Editing a nanobody against a Rap1a immunity protein domain

The target, a Rap1a immunity protein domain-containing protein from Celeribacter ethanolicus: MKYVMAAGLTVMCQIGVAQAEDLKTAYVNGCMAEGESPVVCDCAYGVAERTLDPDVIRIAIALSGGNVAAAQTLVVSAGYSGAEDPELIADVMGFARAVEAQCLP

The starting nanobody: QVQLQESGGGSVQAGGSLRLSCVASGSIFSLYAMDWYRQAPGKQRELVAGILSDGYTYYGDFVKGRFTISRDNAKNTVYLQMDSLKPEDTAVYYCAAKSGFSLSKRPSYWGHGTQVTVSS

The two are predicted to dock like this:
Amino acid sequence: MKYVMAAGLTVMCQIGVAQAEDLKTAYVNGCMAEGESPVVCDCAYGVAERTLDPDVIRIAIALSGGNVAAAQTLVVSAGYSGAEDPELIADVMGFARAVEAQCLP
Amino acid sequence: QVQLQESGGGSVQAGGSLRLSCVASGSIFSLYAMDWYRQAPGKQRELVAGILSDGYTYYGDFVKGRFTISRDNAKNTVYLQMDSLKPEDTAVYYCAAKSGFSLSKRPSYWGHGTQVTVSS
Repeated sequence: MKYVMAAGLTVMCQIGVAQAEDLKTAYVNGCMAEGESPVVCDCAYGVAERTLDPDVIRIAIALSGGNVAAAQTLVVSAGYSGAEDPELIADVMGFARAVEAQCLP
Repeated sequence: QVQLQESGGGSVQAGGSLRLSCVASGSIFSLYAMDWYRQAPGKQRELVAGILSDGYTYYGDFVKGRFTISRDNAKNTVYLQMDSLKPEDTAVYYCAAKSGFSLSKRPSYWGHGTQVTVSS
């Protein structure tokens, strides 16, 4: 069981269930930090979960935090040819359109 | 973290043309949606044009047909070609960016702006 203490850092718990919860929490926190409401951010995570691989969700989280270096590393480690990879661009565009249709007025 | 630098502003006579450029930092430029906004004295900042990660473009109702937005991902640059300029186009023009995944209608990153002045 992986236990991470919040001793000056925000930390989460273990296993596949813990990783899924950590991903949602990180996504929603990043989304709210960009100025969206919790309701919209929760809705958007539901779309992300249905339409994006977890690796792509991690890229989105890095971008929402302005962490360009982390985003670049994640693109490569996820196996994309780069930020212009057609499948990655398609994921970005598909997600954006789905969120606009389902989560935004 | 995303740094944006505009150039190409200046003064021009009505009916003239200007081309604005905005260079962005970072090799992940193609994952950002890019916008041009403008703000005239005493007015709120307004969307002029935007371009998405896949190249899809959109324009404010007032500029459609006179301005053209484009992007060159190899150069991390977005352009605004402004033709048939009118005195009411006089404003500070801002380059702006947001993650392609972002839900916000407002960009997260802004340039410093470049002045465009159109004389009658």

The site is mostly helical and hydrophobic, with several glutamates alongside. The binder's CDR1 lies against target L63, A71, A83 and E84, CDR2 meets I89, M93 and R97, and CDR3 reaches from L63 to F95 and V99. Numbering is sequential along each chain and follows no antibody scheme. All structures and outcomes here come from computation rather than experiment.

1. What happens to binding when CDR3 carries L103V? Prediction: it improves. Leucine touches target C31, E36, A44, F95 and V99, while valine rests mainly on E36 and V99. Since contact shrinks, the shorter side chain may simply fit more comfortably. This candidate becomes the current lead.

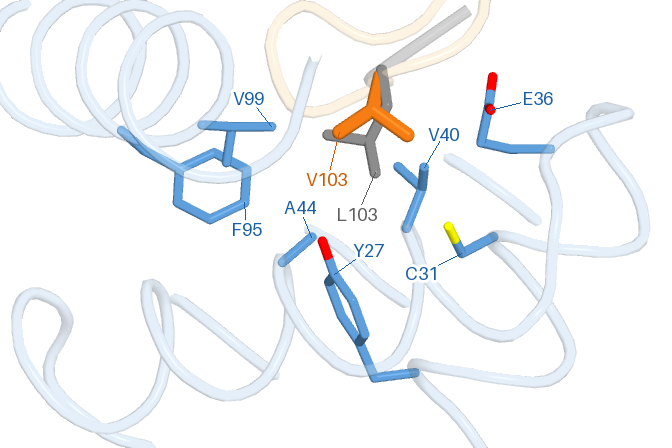
L103V near target C31, E36, F95 and V99, with the old side chain gray, the new one orange and target residues blue. Here and below, any dashes link polar atoms that lie close in one sampled model; the text goes by what most predictions agree on, which may be fewer bonds.

2. How would S53P, in CDR2, change engagement with the target? Prediction: it strengthens engagement. Serine only grazes target I89, V92 and M93, whereas proline settles against M93. A nonpolar ring plausibly suits this greasy patch better than a hydroxyl. The edit joins the current lead.

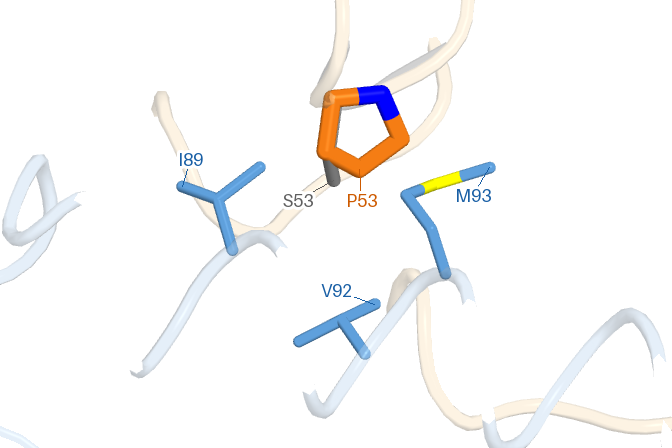
S53P beside target I89, V92 and M93.

3. In which direction does F101L/V103S, in CDR3, shift affinity? Prediction: downward, so neither edit stays. Residue 101 gains target I59 but loses L52 and L63. Residue 103 trades its packing for a hydrogen bond to target Y27. Reduced hydrophobic coverage may be the cost, though either edit could be responsible.

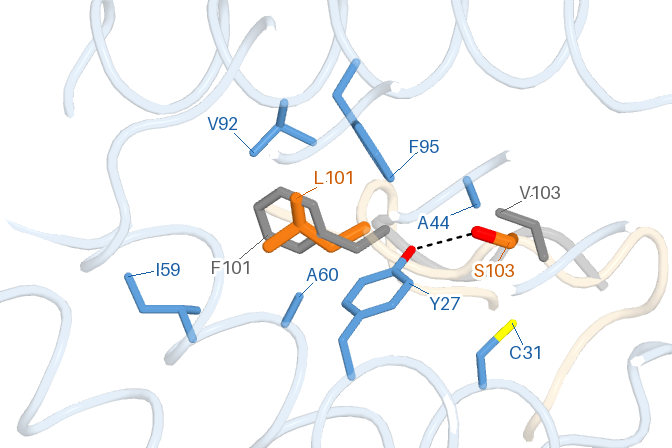
F101L/V103S among target Y27, I59, A60, V92 and F95.

4. For the CDR3 candidate G100K/S102G, which way does binding move, if at all? Prediction: sharply downward, and the pair is dropped. Lysine brings a charge near the nonpolar target V92, F95 and A96 while hardly engaging them, and glycine removes residue 102's hydrogen bond to target E34. A new bond from binder S108 to E34 apparently cannot compensate.

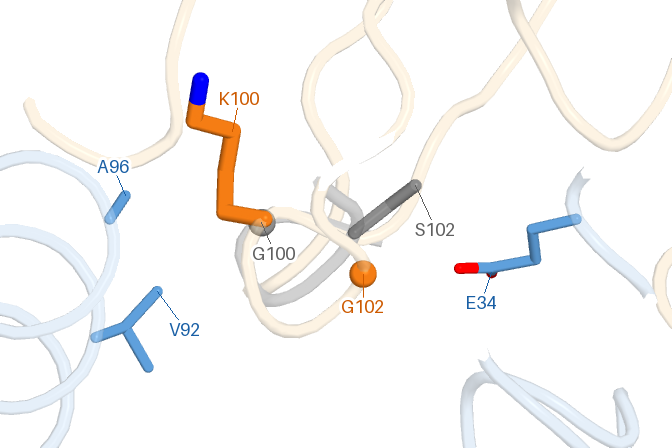
G100K/S102G near target E34, V92 and A96.

5. Is binding increased, decreased or unchanged by K105S? Prediction: essentially unchanged. This CDR3 lysine has no lasting contact, and serine merely brushes target E36, so little seems to be at stake. The current lead keeps lysine.

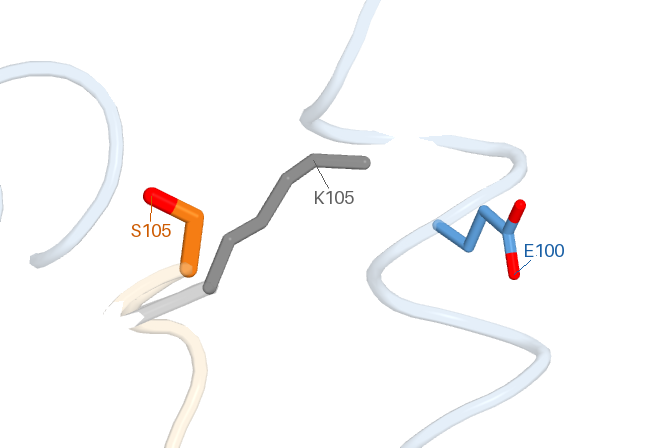
K105S with target E100.

6. Suppose CDR3 carried S99Y/V103T. Would this be a poorer binder? Prediction: yes, much poorer, and the current lead stands. Tyrosine keeps target L63, adds S64 and hydrogen-bonds to E34, but binder L31 and F101 lose L63, and binder S104 loses its bond to the E34 backbone. Threonine gives up target E36 and F95 for C31. Crowding at 99 or polarity at 103 could be to blame.

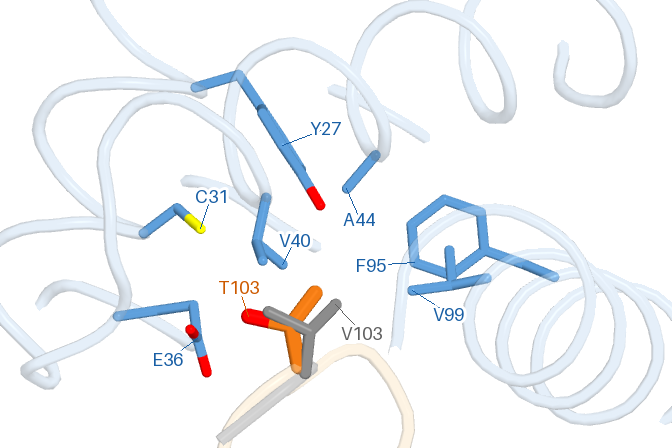
V103T amid target C31, E36, F95 and V99.

7. What happens to binding with I28F/Y109F? Prediction: it deteriorates greatly, so both edits are discarded. In CDR1, residue 28 exchanges target V68 for V75. In CDR3, residue 109 goes from skimming target G66 to resting on it. The contacts do not explain so large a loss, though a ring may be too bulky at 28.

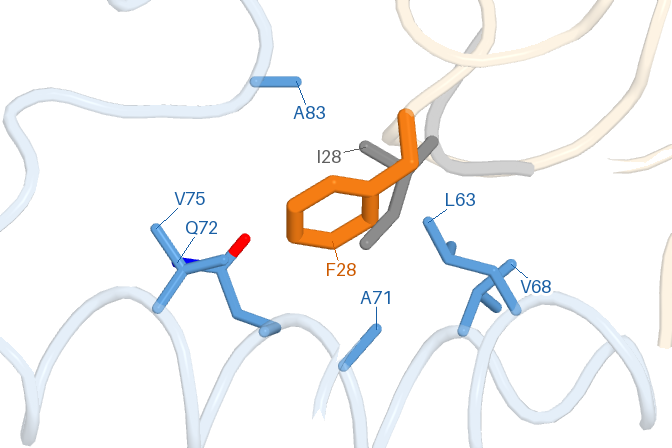
I28F among target L63, V68, A71, Q72, V75 and A83.

8. How would S99T/S102R, in CDR3, change engagement? Prediction: it weakens engagement, and the pair is left behind. Threonine still touches target L63, and arginine turns the hydrogen bond with target E34 into a salt bridge. However, binder S104 loses its bond to the E34 backbone, and binder F101 loses target L52. The charge pair may come at the expense of neighboring contacts.

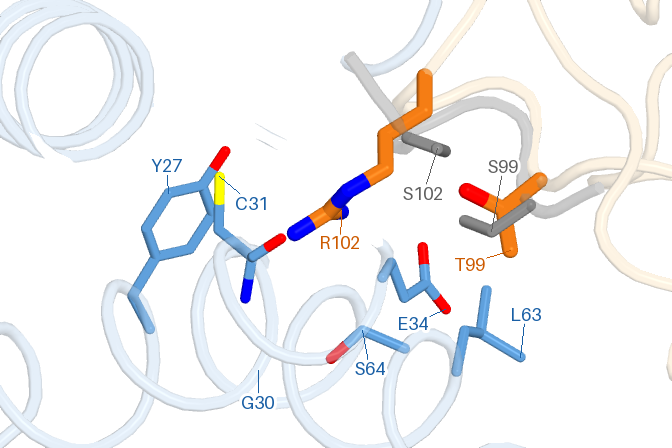
S99T/S102R near target Y27, E34, L63 and S64.

9. In which direction does D54S/S102V shift affinity? Prediction: steeply downward, so the current lead holds. In CDR2, residue 54 still meets target M93 but sheds the charge that can pair with R97. In CDR3, valine cannot hydrogen-bond to target E34, and binder S104's bond goes too. Lost polar anchoring is a plausible cause, though the edits cannot be separated.

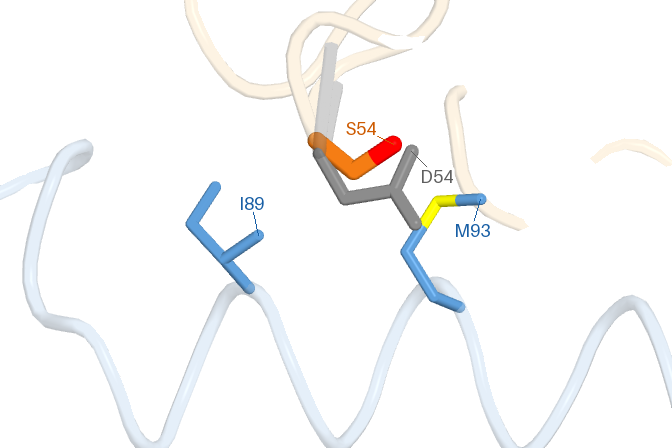
D54S beside target I89 and M93.

10. For the reversion V103L, which way does binding move, if at all? Prediction: downward, and valine stays. Leucine regains target C31 and A44 while keeping E36, F95 and V99. As with the first candidate, touching more of the target need not mean fitting it better.

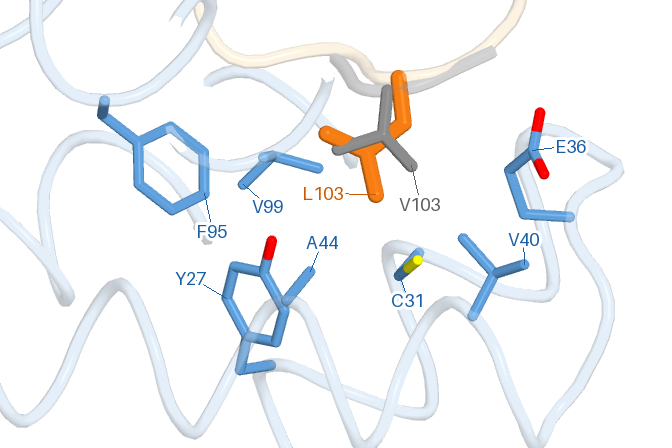
V103L amid target C31, E36, A44, F95 and V99.

11. Is binding increased, decreased or unchanged by I28L/S30A, in CDR1? Prediction: increased, and both edits enter the current lead. Residue 28 leaves target L63 and V68 for V75, keeping A71, Q72 and A83. Residue 30 replaces a hydrogen bond to the target A83 backbone with packing there, and stays against E84. The loop may sit more snugly, but neither edit can take sole credit.

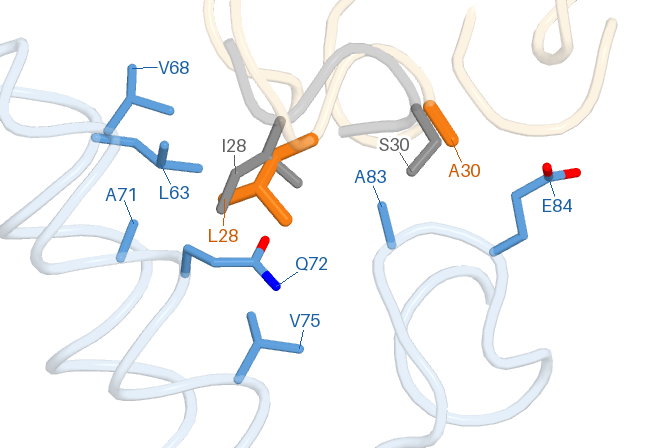
I28L/S30A near target A71, Q72, V75, A83 and E84.

12. Suppose CDR1 carried L31W. Would binding be poorer? Prediction: yes, far poorer, so leucine remains. Tryptophan leaves target L88, reaches L63 and V75, and hydrogen-bonds to the A83 backbone. Meanwhile binder L28, A30 and Y32 lose V75, A83 and L63, respectively. The large ring seems to displace its own neighbors.

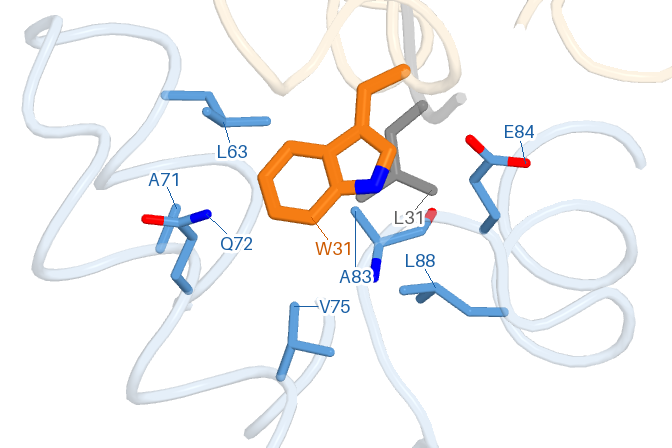
L31W among target L63, V75, A83 and L88.

13. What happens to binding when CDR3 carries R106L/Y109F? Prediction: it deteriorates, and the candidate is set aside. Residue 106 loses a faint contact with target G35, while 109 settles onto G66. Other contacts are gained, leaving the decline unexplained, although removing a positive charge near an acidic surface might matter.

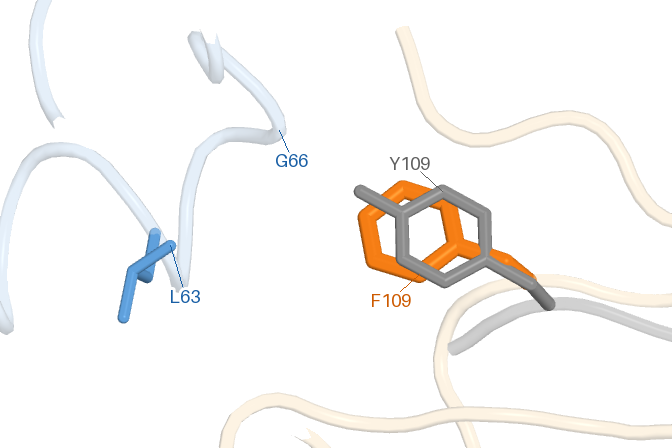
Y109F beside target L63 and G66.

14. How would A30I, in CDR1, change engagement? Prediction: it weakens engagement, so alanine is kept. Isoleucine adds target I89 to A83 and E84, but binder L28 shifts from target V75 to V68, and the binder's framework N73 loses E84. The extra bulk may nudge the loop out of place.

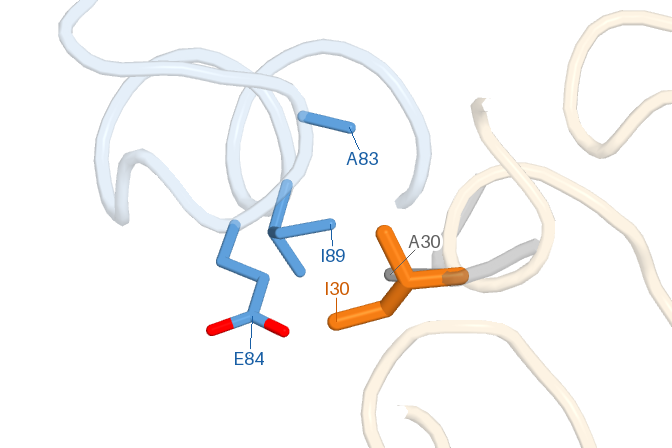
A30I against target A83, E84 and I89.

15. In which direction does L28F, in CDR1, shift affinity? Prediction: strongly downward, and the current lead is retained. The ring keeps leucine's partners and adds target L63 and V68, yet binder Y32 and S99 both lose L63. Here phenylalanine is tested alone, which supports the earlier suspicion of crowding at 28.

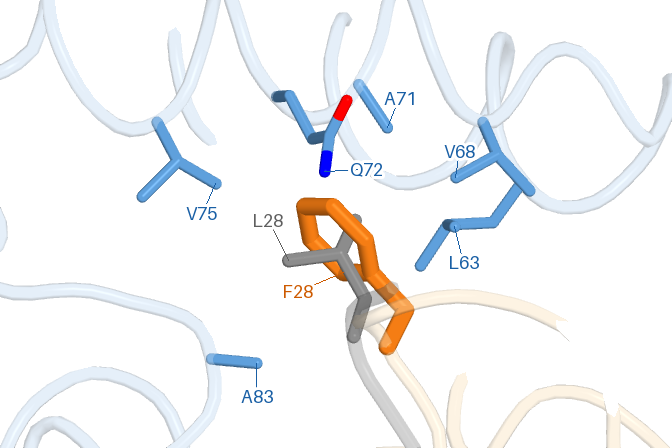
L28F among target L63, V68, A71, Q72, V75 and A83.

16. For P53I, in CDR2, which way does binding move, if at all? Prediction: it stays about level, and proline remains. Isoleucine keeps target V92 and M93 and adds I89. This suggests that proline's advantage over serine lies in nonpolar contact more than in its rigid ring.

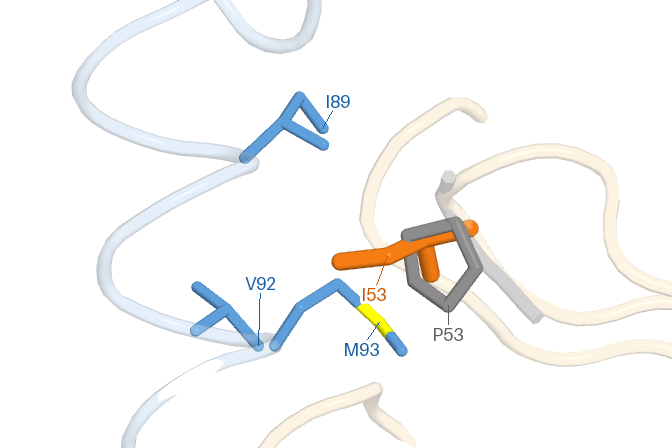
P53I beside target I89, V92 and M93.

17. Is binding increased, decreased or unchanged by G100Q, in CDR3? Prediction: decreased, so glycine stays. Like glycine, glutamine only skims target V92 and A96, now also brushing M93 and F95. Binder S99 and S104 lose their packing against target L63 and E34, respectively. The loop may need glycine's small size or backbone freedom.

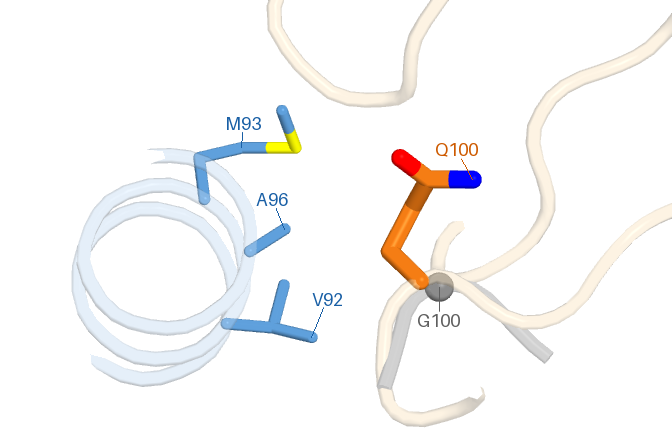
G100Q near target V92, M93 and A96.

The best design overall carries I28L/S30A/S53P/L103V. It is predicted to bind far better than the start, and its interface is modelled with confidence.

Its sequence: QVQLQESGGGSVQAGGSLRLSCVASGSLFALYAMDWYRQAPGKQRELVAGILPDGYTYYGDFVKGRFTISRDNAKNTVYLQMDSLKPEDTAVYYCAAKSGFSVSKRPSYWGHGTQVTVSS

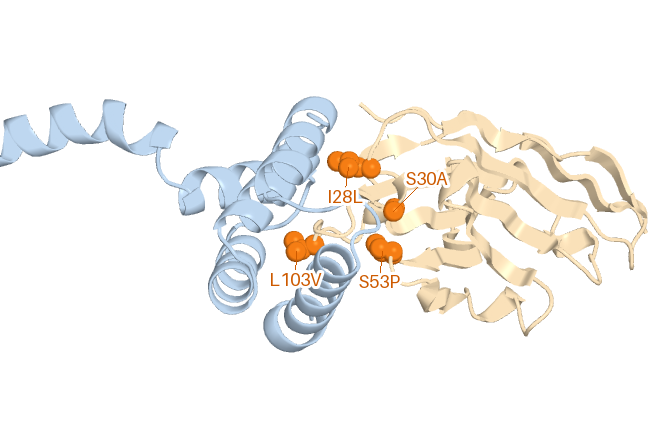
The final complex, with the target pale blue, the binder pale orange and the side chains that differ from the start as orange spheres.

What does this target want from a binder? The predictions favor nonpolar side chains of carefully matched size. In CDR1, they favor leucine at 28 together with alanine at 30, and leucine at 31, facing target V75, A83 and L88. In CDR2, proline or isoleucine at 53 covers target V92 and M93, while binder D54 pairs with target R97. In CDR3, F101 spans the hydrophobic surface from target L52 to F95, with glycine preferred at 100, valine at 103, and serines at 102 and 104 hydrogen-bonding to target E34.

The predictions disfavor aromatic rings at binder positions 28 and 31, extra bulk at 30 or 103, and long side chains at 100. Every candidate that disrupts the serines' bonds to target E34 also fares worse, though each carries paired edits. Above all, they argue against gaining a contact by dislodging those that neighboring residues already make.